# Minibinder designs against bacterial 8-amino-7-oxononanoate synthase

Target, 8-amino-7-oxononanoate synthase: MDGVNFASQDYLSLSGHPEIKAAAREAIEDYGVHSAGSPALVGNTSVSIALERRIADFLDTEFVSLFPTGWAAGFGVIKGLVRPNDHIVIDALAHTCLQEGAQAATRNIHLFGHNDLAAARDKLTTIRAMDAHNGIMVVTEALFSMNSDTPDIAALQELAHEFDATLVVDVAHDLGAMGPGGQGHLGLQAMVGNVDLVMGSFSKTFASNGGFVAAKHRAVTEYLRFYASPNTFSNALSPIQAAIVLKAFDIVESPEGDRLRQTLMENIQLLRGHLHTAGFEIYGAPSPIVCVKMGTESIARLVSRHLYAQELVANLIEYPAVAKGHARFRLQVMANRTDADILTAVRGIATSHRHACIEQSDSAIPPSAPGGVF

Starting minibinder: MSDLLKKLLKEASKKTGFEHIFEPIIYNYEEKGYGNSLSDEEIEEYIEKVKSSSNKEEAFELFDEVLDKLEE

In silico complex, binder last:
Amino acid sequence: MDGVNFASQDYLSLSGHPEIKAAAREAIEDYGVHSAGSPALVGNTSVSIALERRIADFLDTEFVSLFPTGWAAGFGVIKGLVRPNDHIVIDALAHTCLQEGAQAATRNIHLFGHNDLAAARDKLTTIRAMDAHNGIMVVTEALFSMNSDTPDIAALQELAHEFDATLVVDVAHDLGAMGPGGQGHLGLQAMVGNVDLVMGSFSKTFASNGGFVAAKHRAVTEYLRFYASPNTFSNALSPIQAAIVLKAFDIVESPEGDRLRQTLMENIQLLRGHLHTAGFEIYGAPSPIVCVKMGTESIARLVSRHLYAQELVANLIEYPAVAKGHARFRLQVMANRTDADILTAVRGIATSHRHACIEQSDSAIPPSAPGGVF
Amino acid sequence: MSDLLKKLLKEASKKTGFEHIFEPIIYNYEEKGYGNSLSDEEIEEYIEKVKSSSNKEEAFELFDEVLDKLEE
């Protein structure tokens, strides 16, 4: 695929980092290329135990369970902890792995409008009026990949507590890439160590497949380690992957990590500034995810066809992933983008949108209009 | 698993809202050879502490203590 890539989730550009590659090579020599067993059946290696400790320290929690993928972590935390008679109160824009975990766990799924605390409260009130005994899991993301925004995490945690519910926050998109020391929105909102359950993925900033669930209580992670379906029947996180992620945490927490996040934010702000100057509206707030409003699906699809010629790779997000008439292009920004790369993206979007508008306008011209030489 | 320990697991389940997680953990500990290092008196004390806990966080903390003692 030719063109500048704004569809990559390697936000700090660590997948090509020399120290990451060196850590991978060293782990091959130490452990081989594959761990042939589930975490429940073969136990943890010294490197996976070190990784669990590192994440626990980073998030100011005591207990972590590792998963072979971020998808498995999101699916597993919900399917493992939610019984058929329990309830799930979930943000309407939550990631597919969380939605599918919810559907696999229970029929009692209560969607609330995106970041709508009053709606979430209404759902919780209704549930507890009818069911004082079964569990409730509240599910959200720290950085929503479809909208580039964040909920009020403290308010959601307080709300969950008020209704005897458990909050799960997915930090897959922001951990490492944003916030003080790479702590993401949990750090920015002073909620590190203060959320019931944190679920994350290594496949974005941390240069490896894999995921985790962090909890404050040993019983939760002990159960997930041995009895969550993805951990029980999937291959363990490999020692190579664990070593890569450990090195990624070293970099994220270093002065280099601080510089990478600063460069990333400068790139984000430059892209947003140029897009605004070109007349585009952008969803959400500054993050590695820049969602450029297109409006109708018909315009967005025409823009998508023209983007191929503009040397730009970007994802179209449209119904049913977002509401009808709210189509957008998701531009995912990396630290290693240059000013030239950003100008290519802006020019590509602007040129393609201009062509798409001309095409749609031409098809709307009625036949035989008086004076319609033009 | 003893009748007293089953009673403790029931109380932890009620207080935390995670009724299905505690029994499998204990079976796994027993399979690993972690023994009955808690006396009946200690289990009864934990039952009363869990019953009197004011929130799920206290109940989890008490059960985590039980797990620590079972590993001794």
């Amino acid at each position: 695929m030719d063109g500048v890539n704004f569809a990559s989730q390697d936000y700090l550009s660590l997948s090509g980092h020399p120290e990451i590659k060196a850590a991978a090579r060293e782990a091959i020599e130490d452990y081989g290329v594959h761990s042939a067993g589930s975490p429940a059946l073969v136990g943890n290696t010294s490197v996976s135990i070190a990784l669990e400790r590192r994440i626990a320290d980073f998030l100011d929690t005591e207990f972590v369970s590792l998963f072979p993928t971020g998808w498995a972590a999101g699916f597993g935390v919900i399917k493992g902890l939610v019984r058929p008679n329990d309830h799930i109160v979930i943000d309407a824009l939550a990631h597919t792995c969380l939605q599918e975990g919810a559907q696999a766990a229970t029929r009692n799924i209560h969607l609330f409008g995106h970041n709508d605390l009053a709606a979430a409260r209404d759902k919780l009130t209704t549930i507890r009026a009818m069911d004082a005994h079964n569990g409730i899991m509240v599910v959200t993301e720290a950085l929503f990949s479809m909208n580039s925004d964040t909920p009020d995490i403290a308010a959601l945690q307080e709300l969950a507590h008020e209704f005897d519910a458990t909050l799960v926050v997915d930090v897959a998109h922001d951990l490492g890439a944003m916030g003080p020391g790479g702590q993401g929105h949990l750090g920015l909102q002073a909620m590190v160590g203060n959320v019931d359950l944190v679920m994350g993925s290594f496949s974005k900033t941390f240069a490896s497949n894999g995921g985790f669930v962090a909890a404050k209580h040993r019983a939760v992670t002990e159960y997930l380690r041995f009895y969550a379906s993805p951990n029980t029947f999937s291959n363990a996180l490999s020692p190579i992957q664990a070593a890569i992620v450990l090195k990624a945490f070293d970099i994220v927490e270093s002065p280099e990590g601080d510089r990478l996040r600063q460069t990333l934010m400068e790139n984000i702000q430059l892209l947003r500034g140029h897009l605004h100057t070109a007349g585009f509206e952008i969803y959400g707030a500054p993050s590695p995810i820049v969602c450029v409003k297109m409006g109708t699906e018909s315009i967005a699809r025409l823009v998508s066809r023209h983007l191929y010629a503009q040397e730009l790779v970007a994802n179209l997000i449209e119904y049913p992933a977002v509401a009808k008439g709210h189509a957008r292009f998701r531009l995912q920004v990396m630290a290693n983008r240059t000013d030239a790369d950003i100008l290519t993206a802006v020019r590509g979007i602007a040129t393609s949108h201009r062509h798409a508008c001309i095409e749609q306008s031409d098809s709307a011209i009625p036949p035989s209009a008086p004076g319609g030489v033009f | 698993m003893s009748d007293l320990l089953k009673k403790l697991l029931k109380e932890a389940s009620k207080k935390t809202g995670f009724e299905h997680i505690f029994e499998p953990i204990i079976y796994n500990y027993e399979e690993k050879g972690y023994g009955n290092s808690l006396s009946d008196e200690e289990i009864e004390e934990y039952i009363e502490k869990v019953k009197s806990s004011s929130n799920k966080e206290e109940a989890f903390e008490l059960f985590d203590e039980v797990l620590d003692k079972l590993e001794e």

Every structure and binding outcome below was computed rather than measured.

## Design 1: I25V+F60Y+E72K

My guess from the modelling was that I25V+F60Y+E72K weakened binding. Binder Val25 and Tyr60 both lost the packing that Ile25 and Phe60 had made against target Ala219, although binder Leu67 gained contact there. Binder position 72 had no consistent partner with either charge. Looser cover over Ala219 may have contributed, but the changes could not be separated. The starting sequence remained the working design.

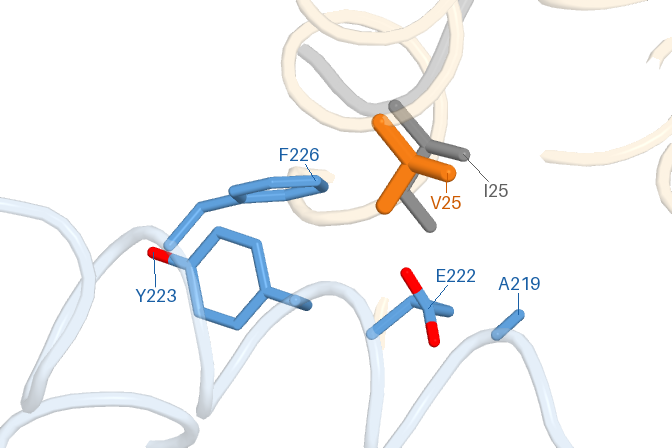
I25V near target Ala219, Glu222, Tyr223 and Phe226, with the old side chain gray, the new one orange and target residues blue. These views use one predicted model apiece and draw its polar contacts as dashes; some don't hold up in repeat predictions, and the text doesn't count them.

## Design 2: K56L

Relative to the working design, K56L greatly weakened the predicted association. Lys56, in binder helix 4, had formed a salt bridge with target Asp164, and with leucine the binder could no longer be placed reliably. I inferred that this carboxylate needed a polar partner, which a hydrocarbon side chain could not supply. The change was dropped.

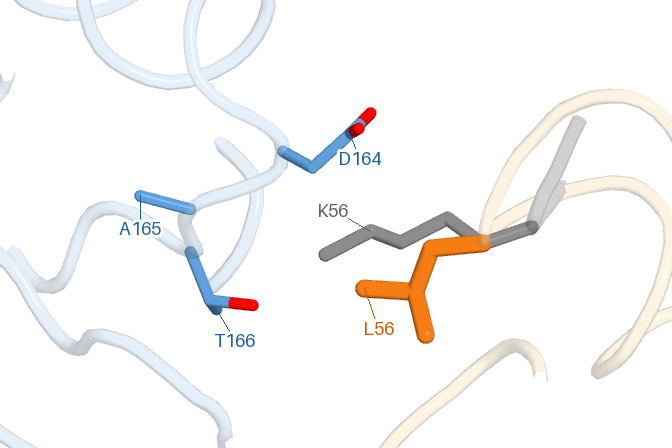
K56L beside target Asp164, Ala165 and Thr166.

## Design 3: D64H

With D64H, the complex was predicted to form less readily. Binder Asp64 had rested against target Arg218 and hydrogen-bonded to the backbone of Arg218 and Ala219. Histidine kept these interactions and added packing against target His217, so the contacts did not explain the loss. Possibly a negative charge better suited the exposed backbone amides at the start of this target helix. Asp64 stayed.

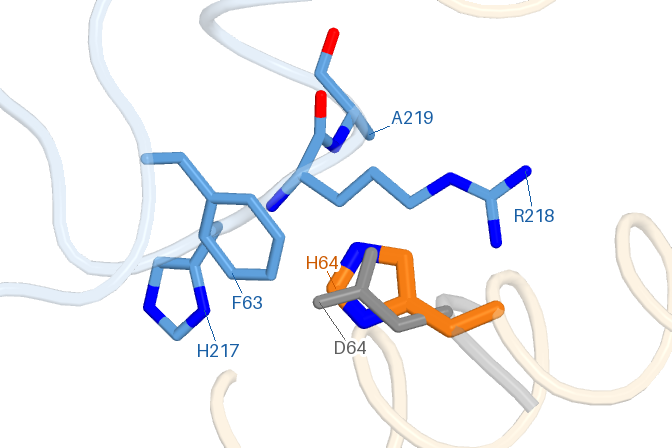
D64H near target His217, Arg218 and Ala219.

## Design 4: Y29F+K32S+E57L

Note: Y29F+K32S+E57L was expected to weaken the complex severely. Beforehand, binder Tyr29 had hydrogen-bonded to target Arg218, Lys32 had grazed target Phe226, and Glu57 had hydrogen-bonded to target His217. The new side chains at 29 and 57 could not make those bonds, but the modelled arrangement was too uncertain to show which change mattered. The combination was discarded.

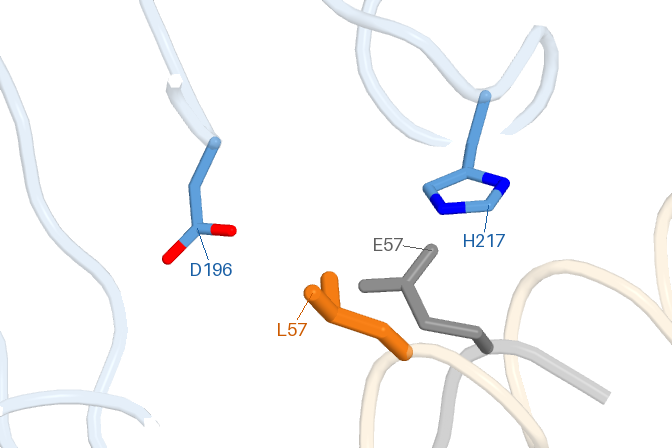
E57L beside target Asp196 and His217.

## Design 5: H20I

Following H20I, the modelled complex was far less stable. His20, in binder helix 2, had hydrogen-bonded to the backbone of target Gly80 while lying against Leu81, Arg83 and Tyr223. The isoleucine variant gave no dependable placement. This suggested that a branched, nonpolar side chain was a poor substitute for a flat, polar ring here. His20 was retained.

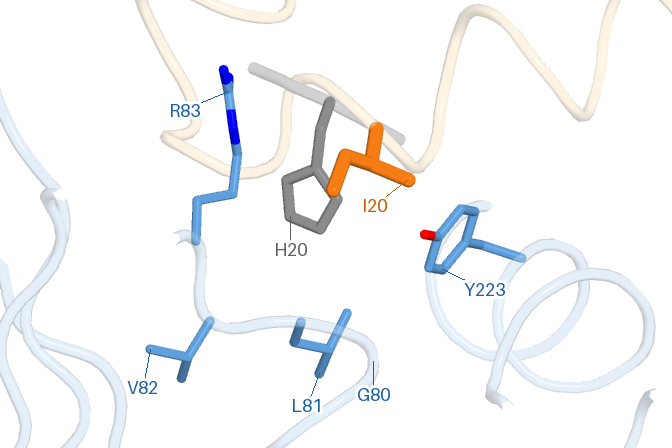
H20I among target Gly80, Leu81, Val82, Arg83 and Tyr223.

## Design 6: E57D

As a result of E57D, predicted affinity was gained. Binder Asp57 preserved the hydrogen bond and packing with target His217, and in this model the shorter side chain no longer lay close to the like charge of target Asp196. Reduced repulsion was a plausible reason for the gain, which came despite binder Ile21 losing touch with target Ala219. E57D entered the working design.

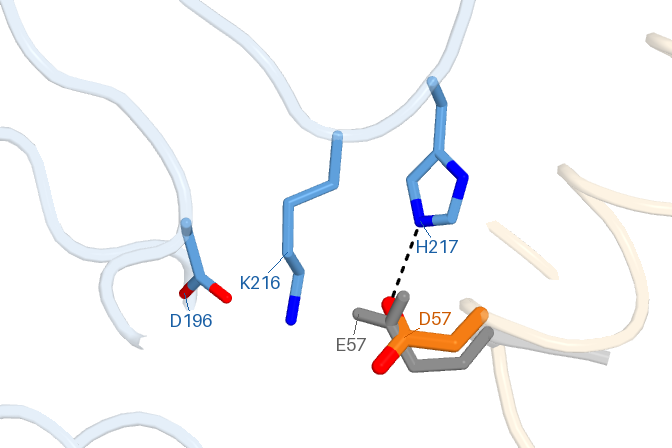
E57D near target Asp196, Lys216 and His217.

## Design 7: F60Y

For F60Y alone, my guess from the prediction was weaker binding. Binder Tyr60 sat against target His217, Ala219 and Val220, just as phenylalanine had, so the contacts offered no explanation. The added hydroxyl may have been costly to hold against a partly nonpolar patch in this arrangement. The working design kept Phe60.

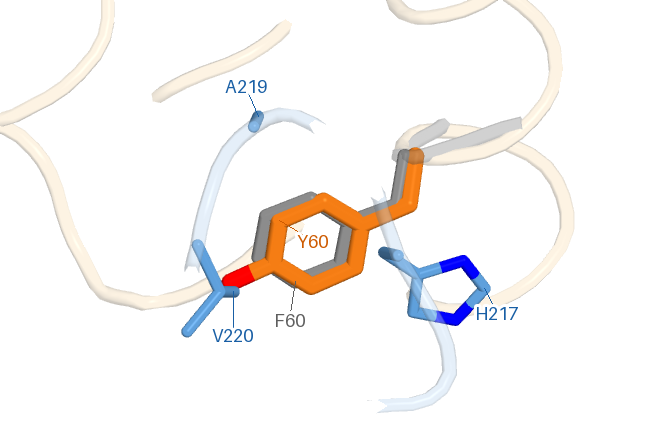
F60Y beside target His217, Ala219 and Val220.

## Design 8: F63N

Compared with the working design, F63N sharply weakened the computed association. Phe63, in binder helix 4, had covered target Ala219, and with asparagine no trustworthy complex emerged. A small polar amide was probably a poor match for the alanine methyl group, and removing the ring may also have disturbed the binder's own core. The change was set aside.

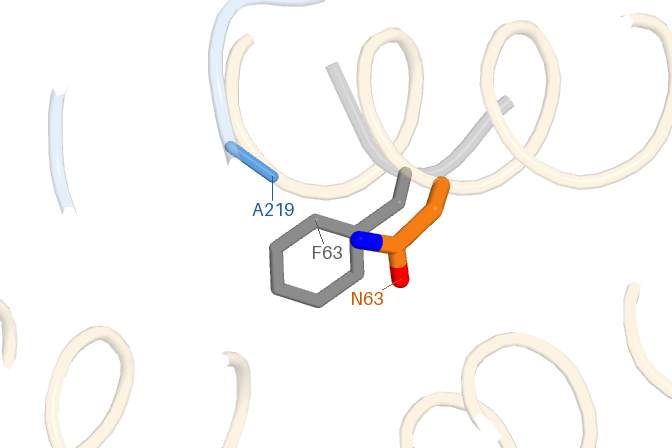
F63N next to target Ala219.

## Design 9: F60L

Upon F60L, the complex was expected to form less readily. Binder Leu60 still reached target His217 but no longer Ala219 or Val220, while binder Leu67 picked up contact with Ala219. In this background, hydrophobic character alone apparently did not replace the broad face of an aromatic ring. Phe60 again stayed.

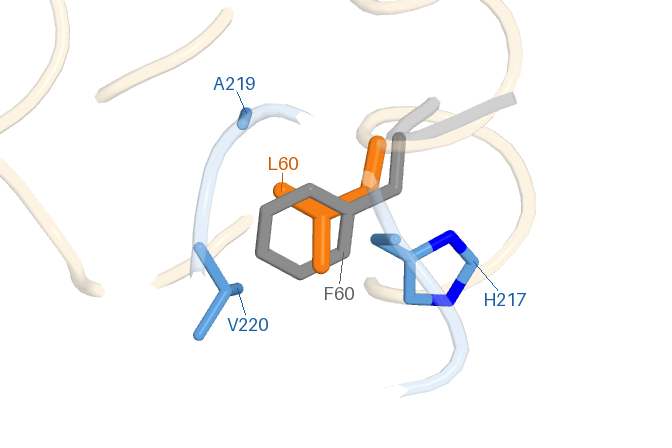
F60L near target His217, Ala219 and Val220.

## Design 10: Y29F

Note: Y29F was expected to strengthen the complex. Removing the hydroxyl cost binder residue 29 its hydrogen bond to target Arg218, leaving the ring only brushing Arg218 and Glu222. Binder Leu67 meanwhile gained packing against target Ala219, but that had also happened in designs that fared worse, so the contacts gave no clear cause. The hydrogen bond seemed dispensable, and Y29F joined E57D in the working design.

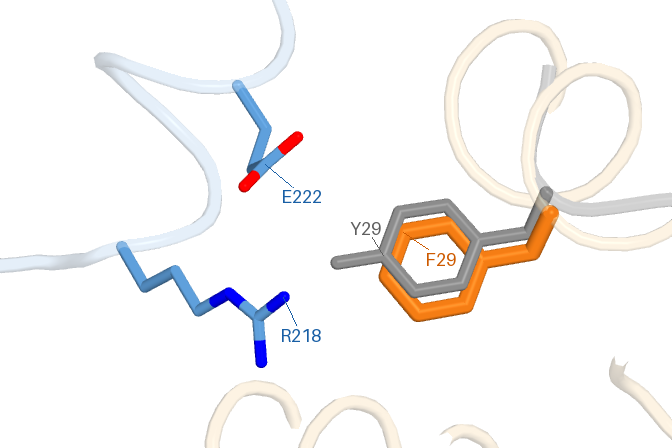
Y29F beside target Arg218 and Glu222.

## Design 11: H20W+K56S+F60Y

After H20W+K56S+F60Y, the predicted complex was much less stable. In the working design, binder Lys56 had made a salt bridge with target Asp164 and hydrogen bonds to Thr166 and the Ala165 backbone. Binder His20 had bonded to the target Gly80 backbone, and Phe60 had covered the patch around target Ala219. With all these sites altered, the binder's position was too uncertain to assign blame. None of the changes was carried forward.

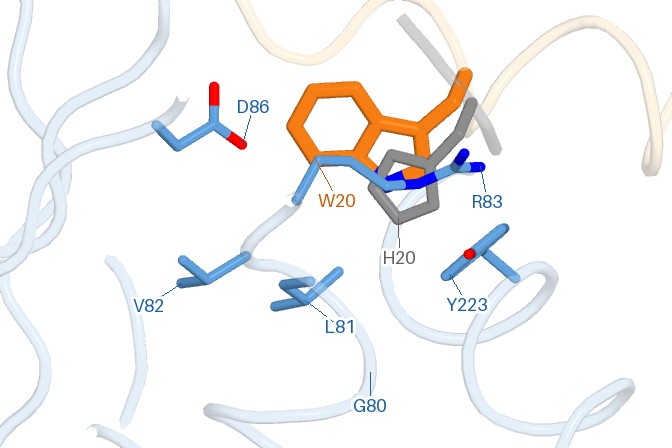
H20W among target Gly80, Leu81, Arg83, Asp86 and Tyr223.

## Design 12: H20W+K56S+L70M

As a result of H20W+K56S+L70M, a large amount of predicted affinity was lost. Binder Trp20 still lay against target Leu81, Arg83 and Tyr223 but lacked the hydrogen bond to Gly80, and binder Phe18 lost contact with Leu81. Binder Ser56 held none of the lysine's partners, while position 70 had no lasting target contact before or after.

Binder Asp57, which was again near target Asp196 in the working design, moved clear of it without rescuing the result. The missing polar contacts at 20 and 56 were likely contributors, though neither was isolated. The working design stood.

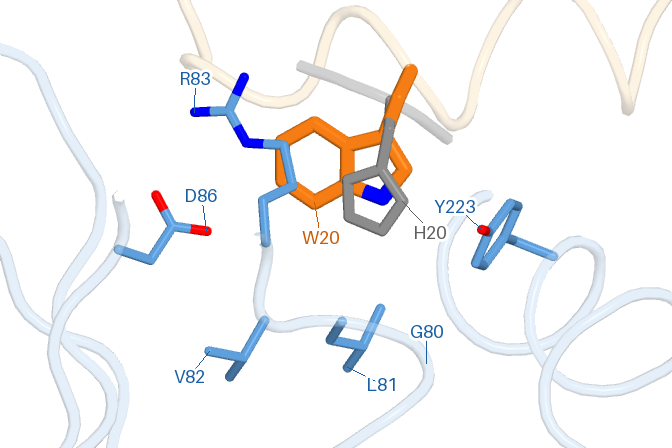
H20W with target Gly80, Leu81, Val82, Arg83 and Tyr223.

## Design 13: F60Y

My guess from the model was that F60Y, now on top of Y29F and E57D, weakened binding greatly. Both the old and new binder rings touched target His217, Ala219 and Val220. As in design 7, the contacts left the loss unexplained, and they did not show why it was larger here. The change was not adopted.

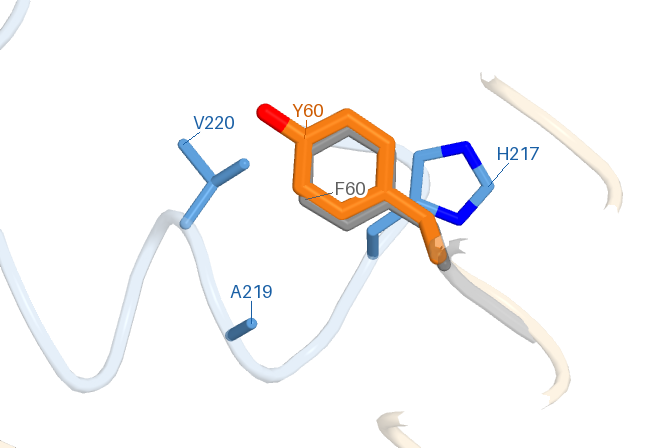
F60Y with target His217, Ala219 and Val220.

## Design 14: H20K

Relative to the working design, H20K left the predicted association far weaker. Binder Lys20 hydrogen-bonded to the backbone of target Lys79 instead of Gly80, and it kept contact with Arg83 and Tyr223 but not Leu81. A backbone hydrogen bond alone therefore seemed insufficient. A flexible, positive side chain may also have been unwelcome near target Lys79 and Arg83. His20 remained.

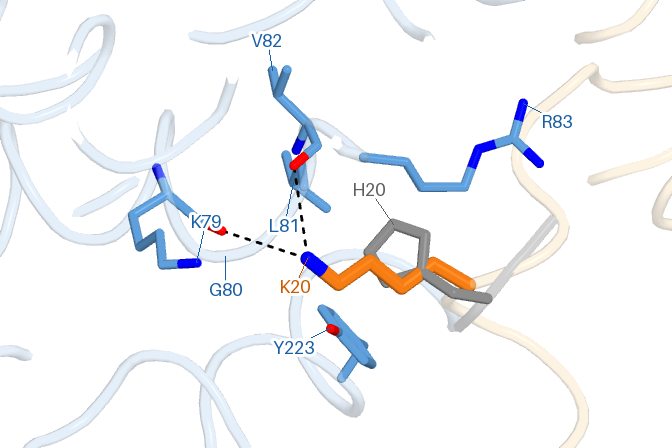
H20K near target Lys79, Gly80, Leu81, Arg83 and Tyr223.

## Design 15: I25V+K56S+F60Y

Upon I25V+K56S+F60Y, the complex was predicted to form more readily. Binder Ser56 replaced the lysine's salt bridge and neighbouring bonds with side-chain and backbone hydrogen bonds to target Asp164. Binder Val25 kept target Glu222 and Tyr223 but released Ala219, and Tyr60 lay against target His217 alone.

Elsewhere, a binder loop gained packing, with Thr16 meeting target His133 and Phe18 reaching target Val82 and Asp86. Binder His20 gave up its bond to target Gly80 and its packing against Leu81 and Tyr223. I inferred that the binder had settled differently, toward the target's loops. Each change had appeared in less favorable designs, so the credit belonged to the combination, which was carried forward whole.

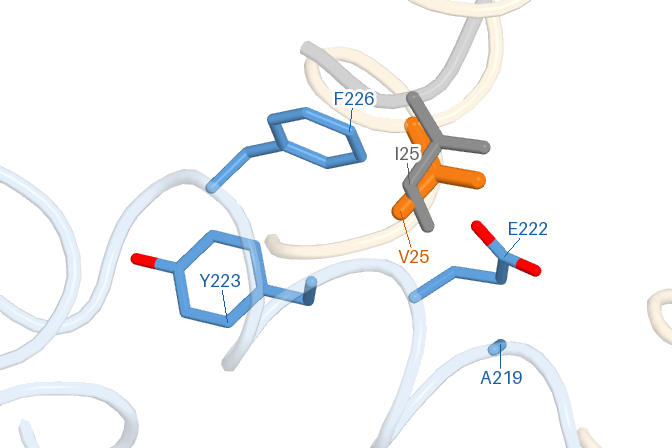
I25V beside target Ala219, Glu222, Tyr223 and Phe226.

## Final design and what the predictions favored

Design 15 was the best overall, carrying I25V+Y29F+K56S+E57D+F60Y. It was predicted to bind far better than the starting minibinder, and its interface was modelled with confidence.

Final sequence: MSDLLKKLLKEASKKTGFEHIFEPVIYNFEEKGYGNSLSDEEIEEYIEKVKSSSNSDEAYELFDEVLDKLEE

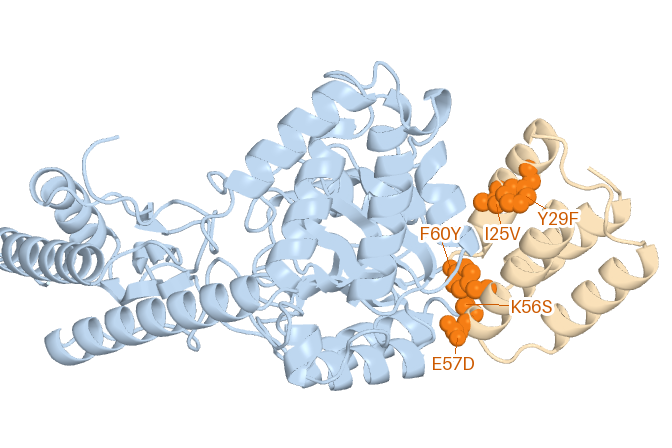
The whole final complex, with the target pale blue, the binder pale orange and side chains that differ from the start as orange spheres.

The predictions favored acidic and nonpolar binder residues around target His217, Arg218 and Ala219. Binder Asp64 bonded to the backbone there, Asp68 and Glu71 formed salt bridges with Arg218, and Phe22, Phe63 and Leu67 covered Ala219. Aspartate was preferred to glutamate at binder position 57, where it bonded to target His217, although it still ended up near target Asp196. Phenylalanine was preferred to tyrosine at 29.

Around target Leu81 and Arg83, the models favored a compact polar ring at binder position 20, whose histidine finally bonded to the Leu81 backbone. Binder Phe18 nestled among nonpolar target residues including Leu81, Val82, Ile136 and Met137. Binder Ile21, Pro24, Val25 and Asn28 lined the aromatic patch of target Tyr223, Phe226 and Tyr227. Apart from 20 and 25, these positions were never varied, so their roles rested on contacts alone. Target Asp164 appeared to want a polar partner at binder position 56, either lysine or, in the final combination, serine.

The predictions disfavored isoleucine or lysine at binder position 20, along with both combinations containing tryptophan there. They also disfavored leucine at 56 or 60, asparagine at 63 and histidine at 64. Position 60 did best with an aromatic ring, but tyrosine was favored only when I25V and K56S both accompanied it.